The target was a resolvase domain protein from Clostridia.

Target sequence: MVQQKRAWLYCRIDAPEDKQGSLKGQEKELIDYAEQMGFEIIGISRDIGSGLNFKRNGIAEVSAAAAMGRMDALLITNISRIGRDTGKTIRFITMLYKMGIRIYSPAEGEIAALANEHNPFNKVQG

Starting nanobody, numbered sequentially along the chain: EVQLLESGGGEVQPGGSLRLSCAASGFTFSNNAMSWYRQAPGKQREWVSTISKEGITYYAESVKGRFTISRDNAKNTLYLQMSSLRAEDTAVYYCATVIRYRGSSGGYNIEYWGQGTLVTVKP

Modelled complex:
């Protein structure tokens, strides 16, 4: 039997808008992807704010849920949803990888490809 | 049986401090992350803070800098030190954990919650 993987969805837009479609659009895309790939959706976190810092409530919520053992995968539409600061984004990805959590995007597949084999956070580089 | 029992709630003035405790039993406390949630009258329960089994802490923006989560694995006890309390912190506070159980077709996650302790910050 194939075990169902538990997924958490994360959505972010840069600024408050009158339109509800941007967060809703990301959410719908990720829900459709999770259904297509056989993920069980465990939770959804959302942020409105700059990707340059990681003090966003939604990111903290994802991190807390990961620490509680609630997810096997994090789904995002693209890596820029996590953040736009390269160093902080890498640190966040590394944290999830060390917990055994994989990160997927509908457009790119597994975003943490580096984390699966020769990720730049691995002390042993071939 | 998994049991979580909160204590330490009470009435305080704005700007005051309280320390909440959660006594845990019936599972291996040191192997599980622990969380605090709160529920104000008429509102949905909201996440407050989480501490991982390794001691890494996470906070909701509304409490960051004012609340400190900690754990004592020898005493199977979770703590929440609350300072600079505000009227909007008035709520019933719950501790919670998620425990994974193995089954024949995979694992099951069960959420456990305490009964809560009331914190009232007087206007």
């Amino acid at each position: 039997m194939v075990q169902q993987k538990r997924a958490w969805l994360y959505c972010r837009i840069d600024a408050p808008e009158d339109k509800q479609g941007s967060l809703k659009g990301q959410e719908k895309e990720l829900i459709d992807y999770a259904e297509q790939m056989g993920f069980e959706i465990i939770g959804i976190s959302r942020d409105i704010g700059s990707g340059l810092n990681f003090k966003r409530n939604g990111i903290a919520e994802v991190s807390a849920a990961a620490a509680m053992g609630r997810m096997d995968a994090l789904l995002i539409t693209n890596i820029s949803r996590i953040g736009r600061d390269t160093g902080k984004t890498i640190r966040f990805i590394t944290m999830l990888y060390k917990m055994g959590i994989r990160i997927y995007s509908p457009a790119e597949g597994e975003i943490a490809a580096l984390a699966n084999e020769h990720n730049p956070f691995n002390k042993v580089q071939g | 049986e998994v049991q979580l029992l909160e204590s330490g709630g009470g009435e305080v003035q704005p700007g005051g401090s309280l320390r909440l405790s959660c006594a845990a039993s019936g599972f291996t406390f040191s192997n599980n992350a622990m969380s605090w949630y709160r529920q104000a009258p008429g509102k949905q329960r909201e996440w407050v803070s989480t501490i991982s089994k390794e001691g890494i802490t996470y906070y909701a923006e509304s409490v960051k800098g004012r609340f400190t989560i900690s754990r004592d694995n020898a005493k199977n006890t979770l703590y929440l030190q609350m300072s600079s309390l505000r009227a909007e912190d008035t709520a019933v506070y719950y501790c919670a954990t998620v425990i994974r159980y193995r089954g024949s077709s995979g694992g099951y996650n069960i959420e456990y919650w305490g009964q809560g302790t009331l914190v009232t910050v007087k206007p």

All structures and effects on binding described here were computed predictions, not measurements.

## Candidate 1: Tyr58 and Glu111

The binder received phenylalanine in place of Tyr58 in CDR2 and isoleucine in place of Glu111 in CDR3. Tyr58 had rested against Ser63 and Ala64 on a target helix, while Glu111 had formed a salt bridge with target Arg70. Due to these mutations, the predicted interaction was undermined, and the starting design remained the baseline. No reliable binding pose emerged. The loss of the hydroxyl, the negative charge or both could have been responsible.

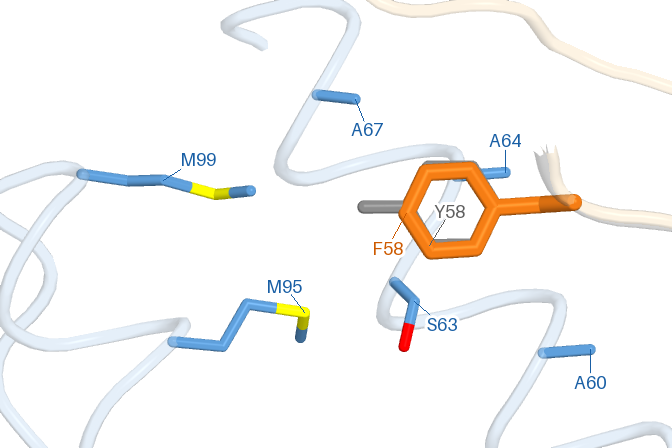
Phenylalanine (orange) in place of Tyr58 (gray), overlaid on the baseline pose, with target residues (blue) including Ser63, Ala64 and Ala67. Only one of the repeated predictions is pictured each time, with dashes for its possible hydrogen bonds; the description keeps to bonds found in a majority of the models.

## Candidate 2: Asn109

Tyrosine went in place of Asn109, a CDR3 residue that had only grazed target Arg6 and Gly69. Against the baseline, the mutation was predicted to bind better, and it was carried forward. Tyr109 packed against Arg6, on a target strand. The ring probably offered the arginine a broad surface that the shorter asparagine could not.

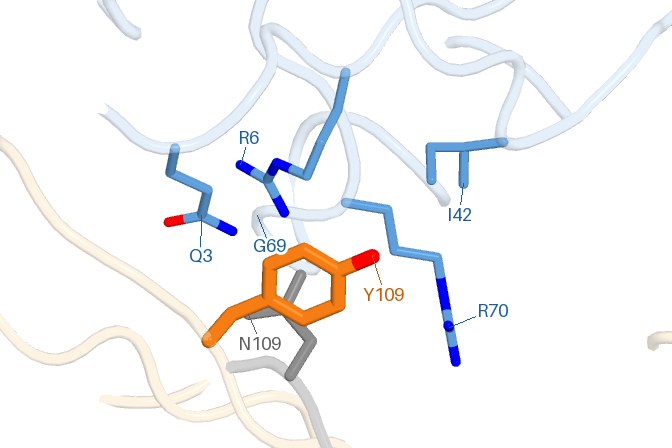
Tyrosine in place of Asn109, with target Arg6, Ile42, Gly69 and Arg70.

## Candidate 3: Tyr58

This candidate had glutamate in place of Tyr58, whose ring had lain against target Ser63 and Ala64. Our model estimated that the mutation greatly diminished binding, and it was dropped. The complex could not be placed with confidence. A charged, flexible side chain was probably a poor substitute for a ring covering small helix residues.

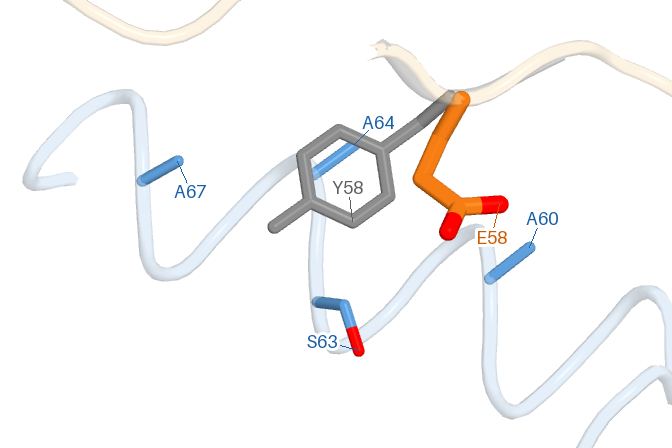
Glutamate in place of Tyr58, overlaid on the baseline pose, with target Ala60, Ser63, Ala64 and Ala67.

## Candidate 4: Tyr58

Leucine was tried in place of Tyr58, at the same contact with target Ser63 and Ala64. With this mutation, the modelled interaction was severely undermined, and the baseline stood. There was no dependable pose to inspect. Leucine is nonpolar but branched and lacks a hydroxyl, so the result suggested that hydrophobicity alone was insufficient here.

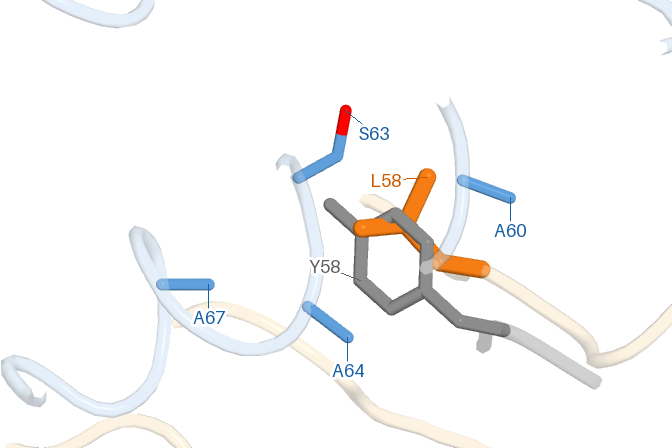
Leucine in place of Tyr58, with target Ala60, Ser63, Ala64 and Ala67.

## Candidate 5: Tyr58 and Tyr108

Aspartate in place of Tyr58 was combined with methionine in place of Tyr108 in CDR3. Tyr58 had covered target Ser63 and Ala64, whereas Tyr108 had only brushed target Gln3. Relative to the baseline, predicted binding was far worse, and neither mutation was kept. The pose was uncertain. Putting a short acid against the helix was a plausible cause, although the methionine's effect could not be separated out.

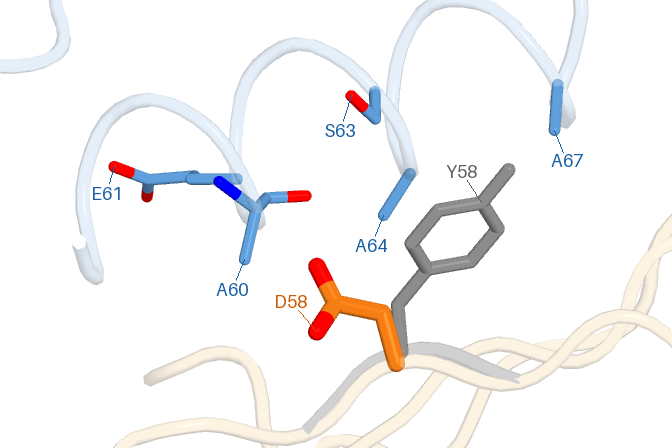
Aspartate in place of Tyr58, overlaid on the baseline pose, with target Ala60, Glu61, Ser63, Ala64 and Ala67.

## Candidate 6: Tyr58 and Ser105

Phenylalanine in place of Tyr58 was paired with proline in place of Ser105 in CDR3. The tyrosine had packed against target Ser63 and Ala64, and the serine had lightly touched target Met1 and Gln3. Our model estimated that the pair sharply diminished binding, so both were discarded. No trustworthy pose resulted. Proline may have constrained the loop on top of any cost from losing the tyrosine hydroxyl, but it was never tested alone.

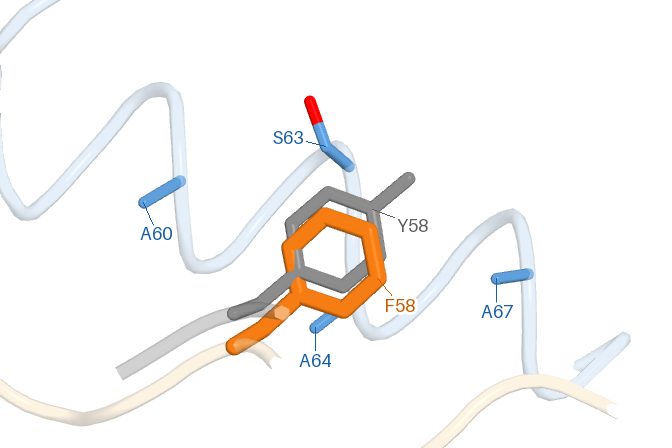
Phenylalanine in place of Tyr58, with target Ala60, Ser63, Ala64 and Ala67.

## Candidate 7: Glu111

Glycine went in place of Glu111, the binder's salt-bridge partner for target Arg70. Due to this mutation, the predicted interaction was greatly weakened, and glutamate stayed. The binder had no well-defined placement. Loss of the charge pair was the likely cause, perhaps compounded by a more flexible CDR3.

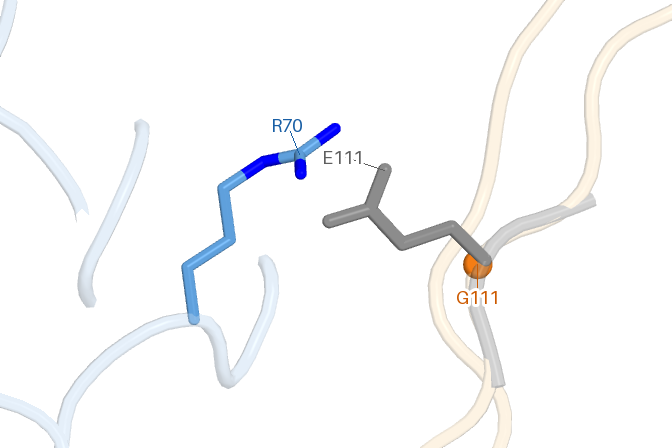
Glycine in place of Glu111, overlaid on the baseline pose, with target Arg70.

## Candidate 8: Tyr59 and Gly107

This candidate had lysine in place of Tyr59 in CDR2 and tyrosine in place of Gly107 in CDR3. Tyr59 had skimmed target Asn57 and Ala60, and Gly107 had just reached target Gln3. Compared with the baseline, predicted binding was better, and both mutations were carried forward.

The new contacts were also faint: Lys59 with target Ala60, and Tyr107 with target Val2. Binder Tyr58, however, extended its packing to target Ala67. A small adjustment in how the binder sat may have helped, but neither mutation could be credited individually.

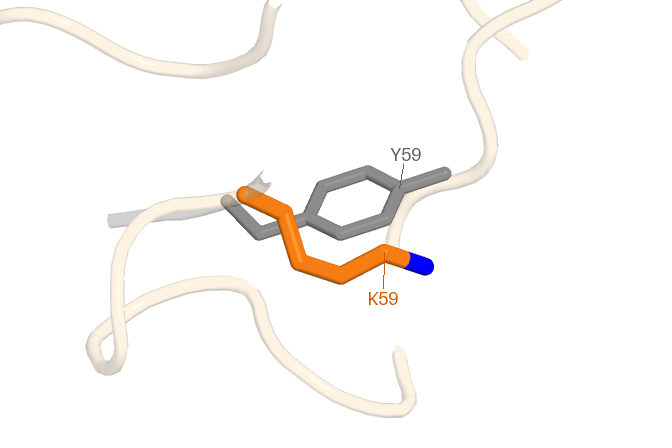
Lysine in place of Tyr59, with no target residue close enough to be drawn.

## Candidate 9: Tyr107

Valine was tried in place of the newly introduced Tyr107, which had made only glancing contact with target Val2. Our model estimated that this greatly diminished binding, and tyrosine was retained. No reliable pose was found, and so faint a contact did not explain so large a loss. Since both glycine and tyrosine had been tolerated, valine's branching next to the backbone may have disfavored the loop's shape.

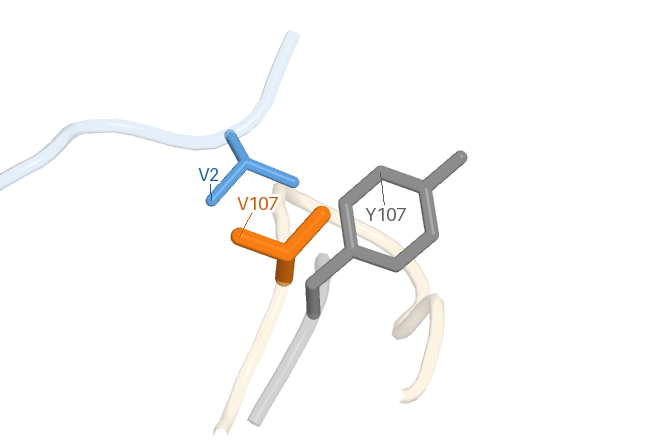
Valine in place of Tyr107, overlaid on the baseline pose, with target Val2.

## Candidate 10: Asn31

Serine went in place of Asn31, a CDR1 residue without consistent target contact. The predicted interaction was essentially undisturbed by the mutation, and the baseline kept asparagine. Ser31 made no lasting contact either, so the position probably contributed little to the interface.

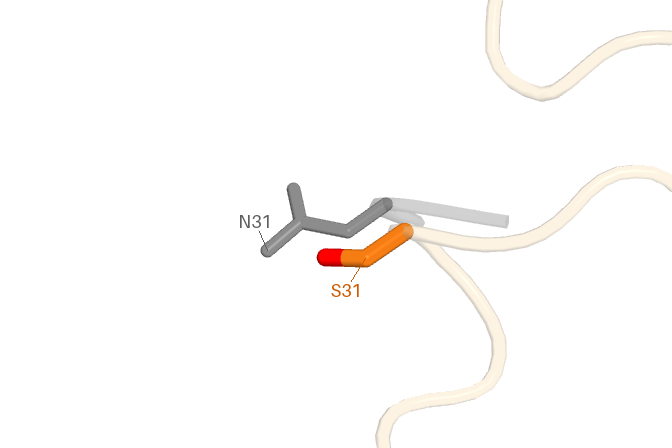
Serine in place of Asn31, with no target residue close enough to be drawn.

## Candidate 11: Ala96

The binder received leucine in place of Ala96, at the base of CDR3, where the methyl group had scarcely reached target Met68. Against the baseline, modelled binding was better, and the mutation was carried forward. Leu96 packed against target Met68 and Arg70, while binder Val98 settled against Met68 and gave up Arg70. The longer side chain probably filled space beside the methionine and the arginine's hydrocarbon stem.

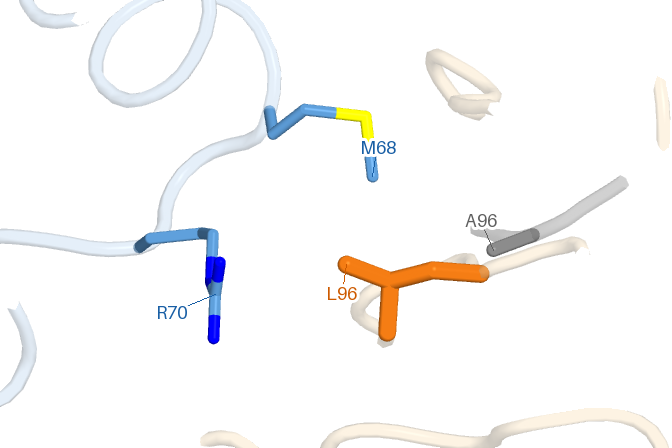
Leucine in place of Ala96, with target Met68 and Arg70.

## Candidate 12: Tyr58

Asparagine was tried in place of Tyr58, which by then spanned target Ser63, Ala64 and Ala67. Our model estimated a steep loss of binding, and the mutation was dropped. The pose was unresolved. A small neutral amide apparently could not replace the ring, suggesting that charge was not the only problem with the earlier acids.

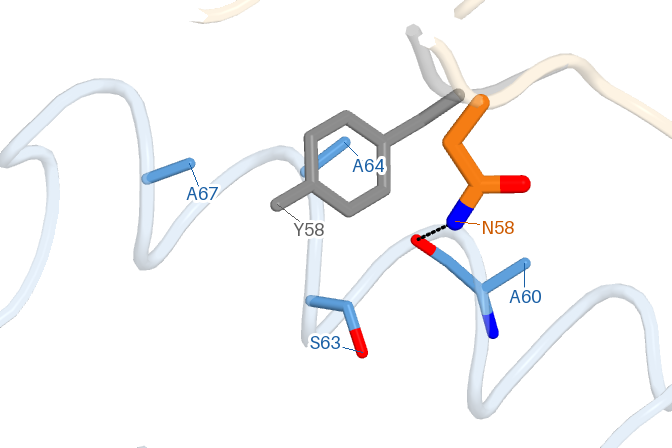
Asparagine in place of Tyr58, with target Ala60, Ser63, Ala64 and Ala67.

## Candidate 13: Glu111

This candidate had leucine in place of Glu111, which had maintained its salt bridge with target Arg70. Due to the mutation, the computed interaction was severely undermined, and the baseline stood. No convincing pose emerged. Together with the glycine result, this implied that the position needed its negative charge and that bulk was no substitute.

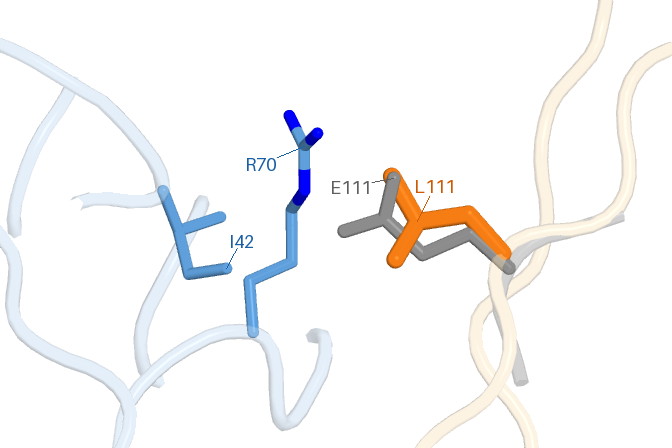
Leucine in place of Glu111, overlaid on the baseline pose, with target Ile42 and Arg70.

## Candidate 14: Tyr58

Phenylalanine in place of Tyr58 was tested alone, removing only the hydroxyl from the side chain covering target Ser63, Ala64 and Ala67. Relative to the baseline, predicted binding was worse, and tyrosine stayed. Phe58 packed against the same residues, which probably explained why it cost less than the nonaromatic replacements. The hydroxyl appeared to matter too, although the contacts did not show why.

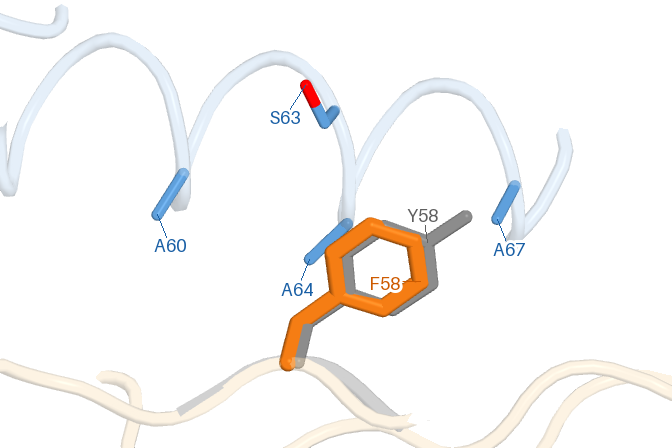
Phenylalanine in place of Tyr58, with target Ala60, Ser63, Ala64 and Ala67.

## Candidate 15: Tyr58

Arginine went in place of Tyr58, opposite target Ser63, Ala64 and Ala67. Our model estimated that the mutation greatly diminished binding, and it was rejected. The binder could not be positioned reliably. This alanine-rich patch seemed no better suited to a long, positive side chain than to the negative ones.

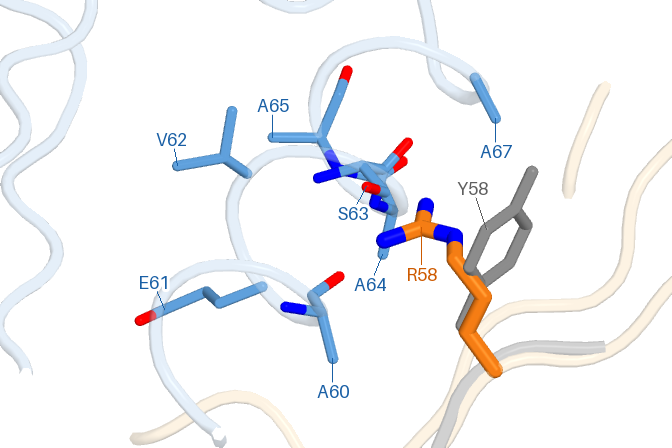
Arginine in place of Tyr58, overlaid on the baseline pose, with target residues including Ala60, Ser63, Ala64 and Ala67.

## Candidate 16: Val98

Glycine was tried in place of Val98, a CDR3 residue that had leaned against target Met68. With this mutation, the predicted interaction was weakened, and valine was retained.

Gly98 hardly reached Met68, and packing was lost between binder Tyr58 and target Ala67 and between binder Leu96 and target Arg70. In exchange, binder Ala33 and Tyr37 packed against Ala67 and Arg70 respectively, and binder Tyr109 formed a hydrogen bond to the Met68 backbone. These gains apparently did not make up for the lost nonpolar packing.

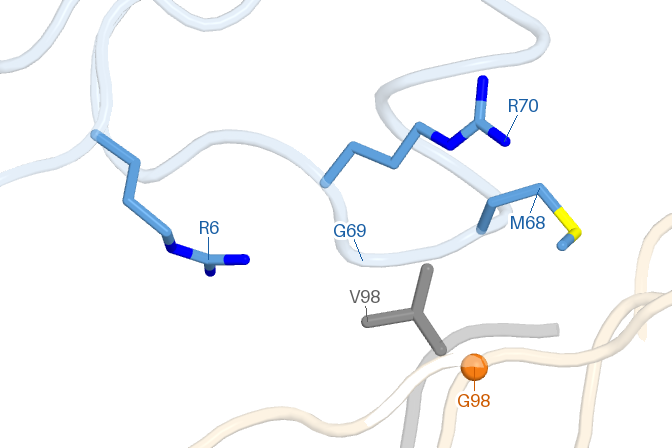
Glycine in place of Val98, with target Arg6, Met68, Gly69 and Arg70.

## Candidate 17: Leu96

The binder received valine in place of Leu96, which had packed against target Met68 and Arg70. Compared with the baseline, predicted binding was worse, and leucine stayed. Val96 only grazed Met68, and binder Val98 returned to Arg70. This resembled the arrangement with alanine, suggesting that both shorter side chains lacked the necessary reach.

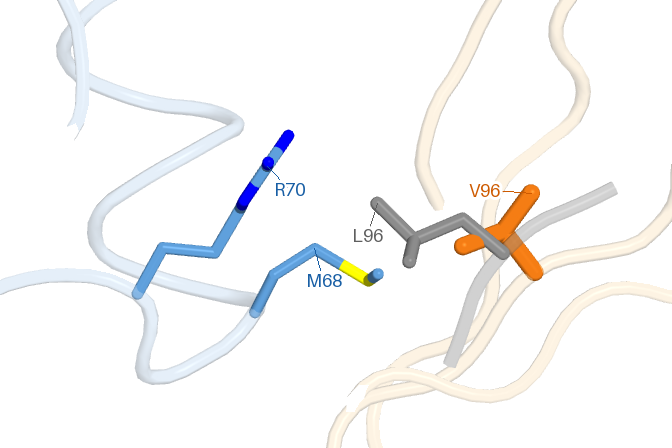
Valine in place of Leu96, with target Met68 and Arg70.

## What the predictions favored

The best design was candidate 11, which was predicted to bind far better than the starting nanobody and had a confidently modelled interface. It carried lysine in place of Tyr59, leucine in place of Ala96, tyrosine in place of Gly107 and tyrosine in place of Asn109.

Final sequence: EVQLLESGGGEVQPGGSLRLSCAASGFTFSNNAMSWYRQAPGKQREWVSTISKEGITYKAESVKGRFTISRDNAKNTLYLQMSSLRAEDTAVYYCLTVIRYRGSSGYYYIEYWGQGTLVTVKP

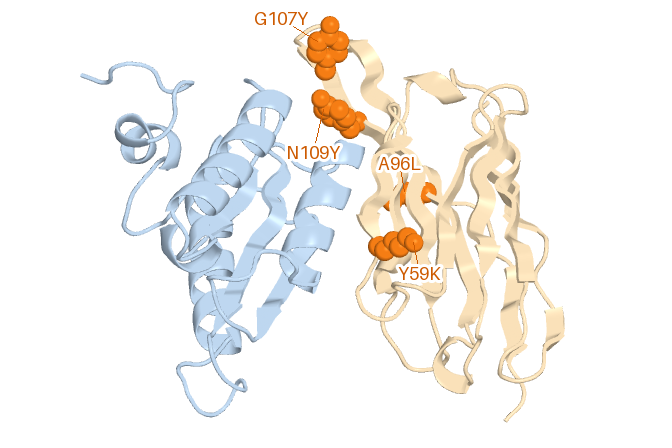
The final complex, with the target in pale blue, the binder in pale orange and the side chains that differ from the start as orange spheres.

The predictions favored aromatic cover for the target helix. Binder Tyr58 lay across target Ser63, Ala64 and Ala67, and no replacement tried matched it. Binder Trp47 covered target Ala60, Glu61 and Ala64, while the binder's own Glu61 made a backbone hydrogen bond with target Asn57. Neither of these binder positions was varied.

Around target Met68, the predictions favored nonpolar side chains with enough reach: leucine at binder position 96 and valine at 98, alongside the untested Ala33, Ser35 and Thr50. Target Arg70 was best served by a negative charge at binder position 111, accompanied by packing from Leu96 and a hydrogen bond from framework Tyr37. Against target Arg6, a tyrosine ring was preferred at binder position 109. Lys59 and Tyr107 were supported as an improvement only together.

The binder changes to avoid, as far as the predictions went, were removing the ring or hydroxyl at 58, removing the charge at 111, shortening the side chains at 96 or 98, and putting valine at 107.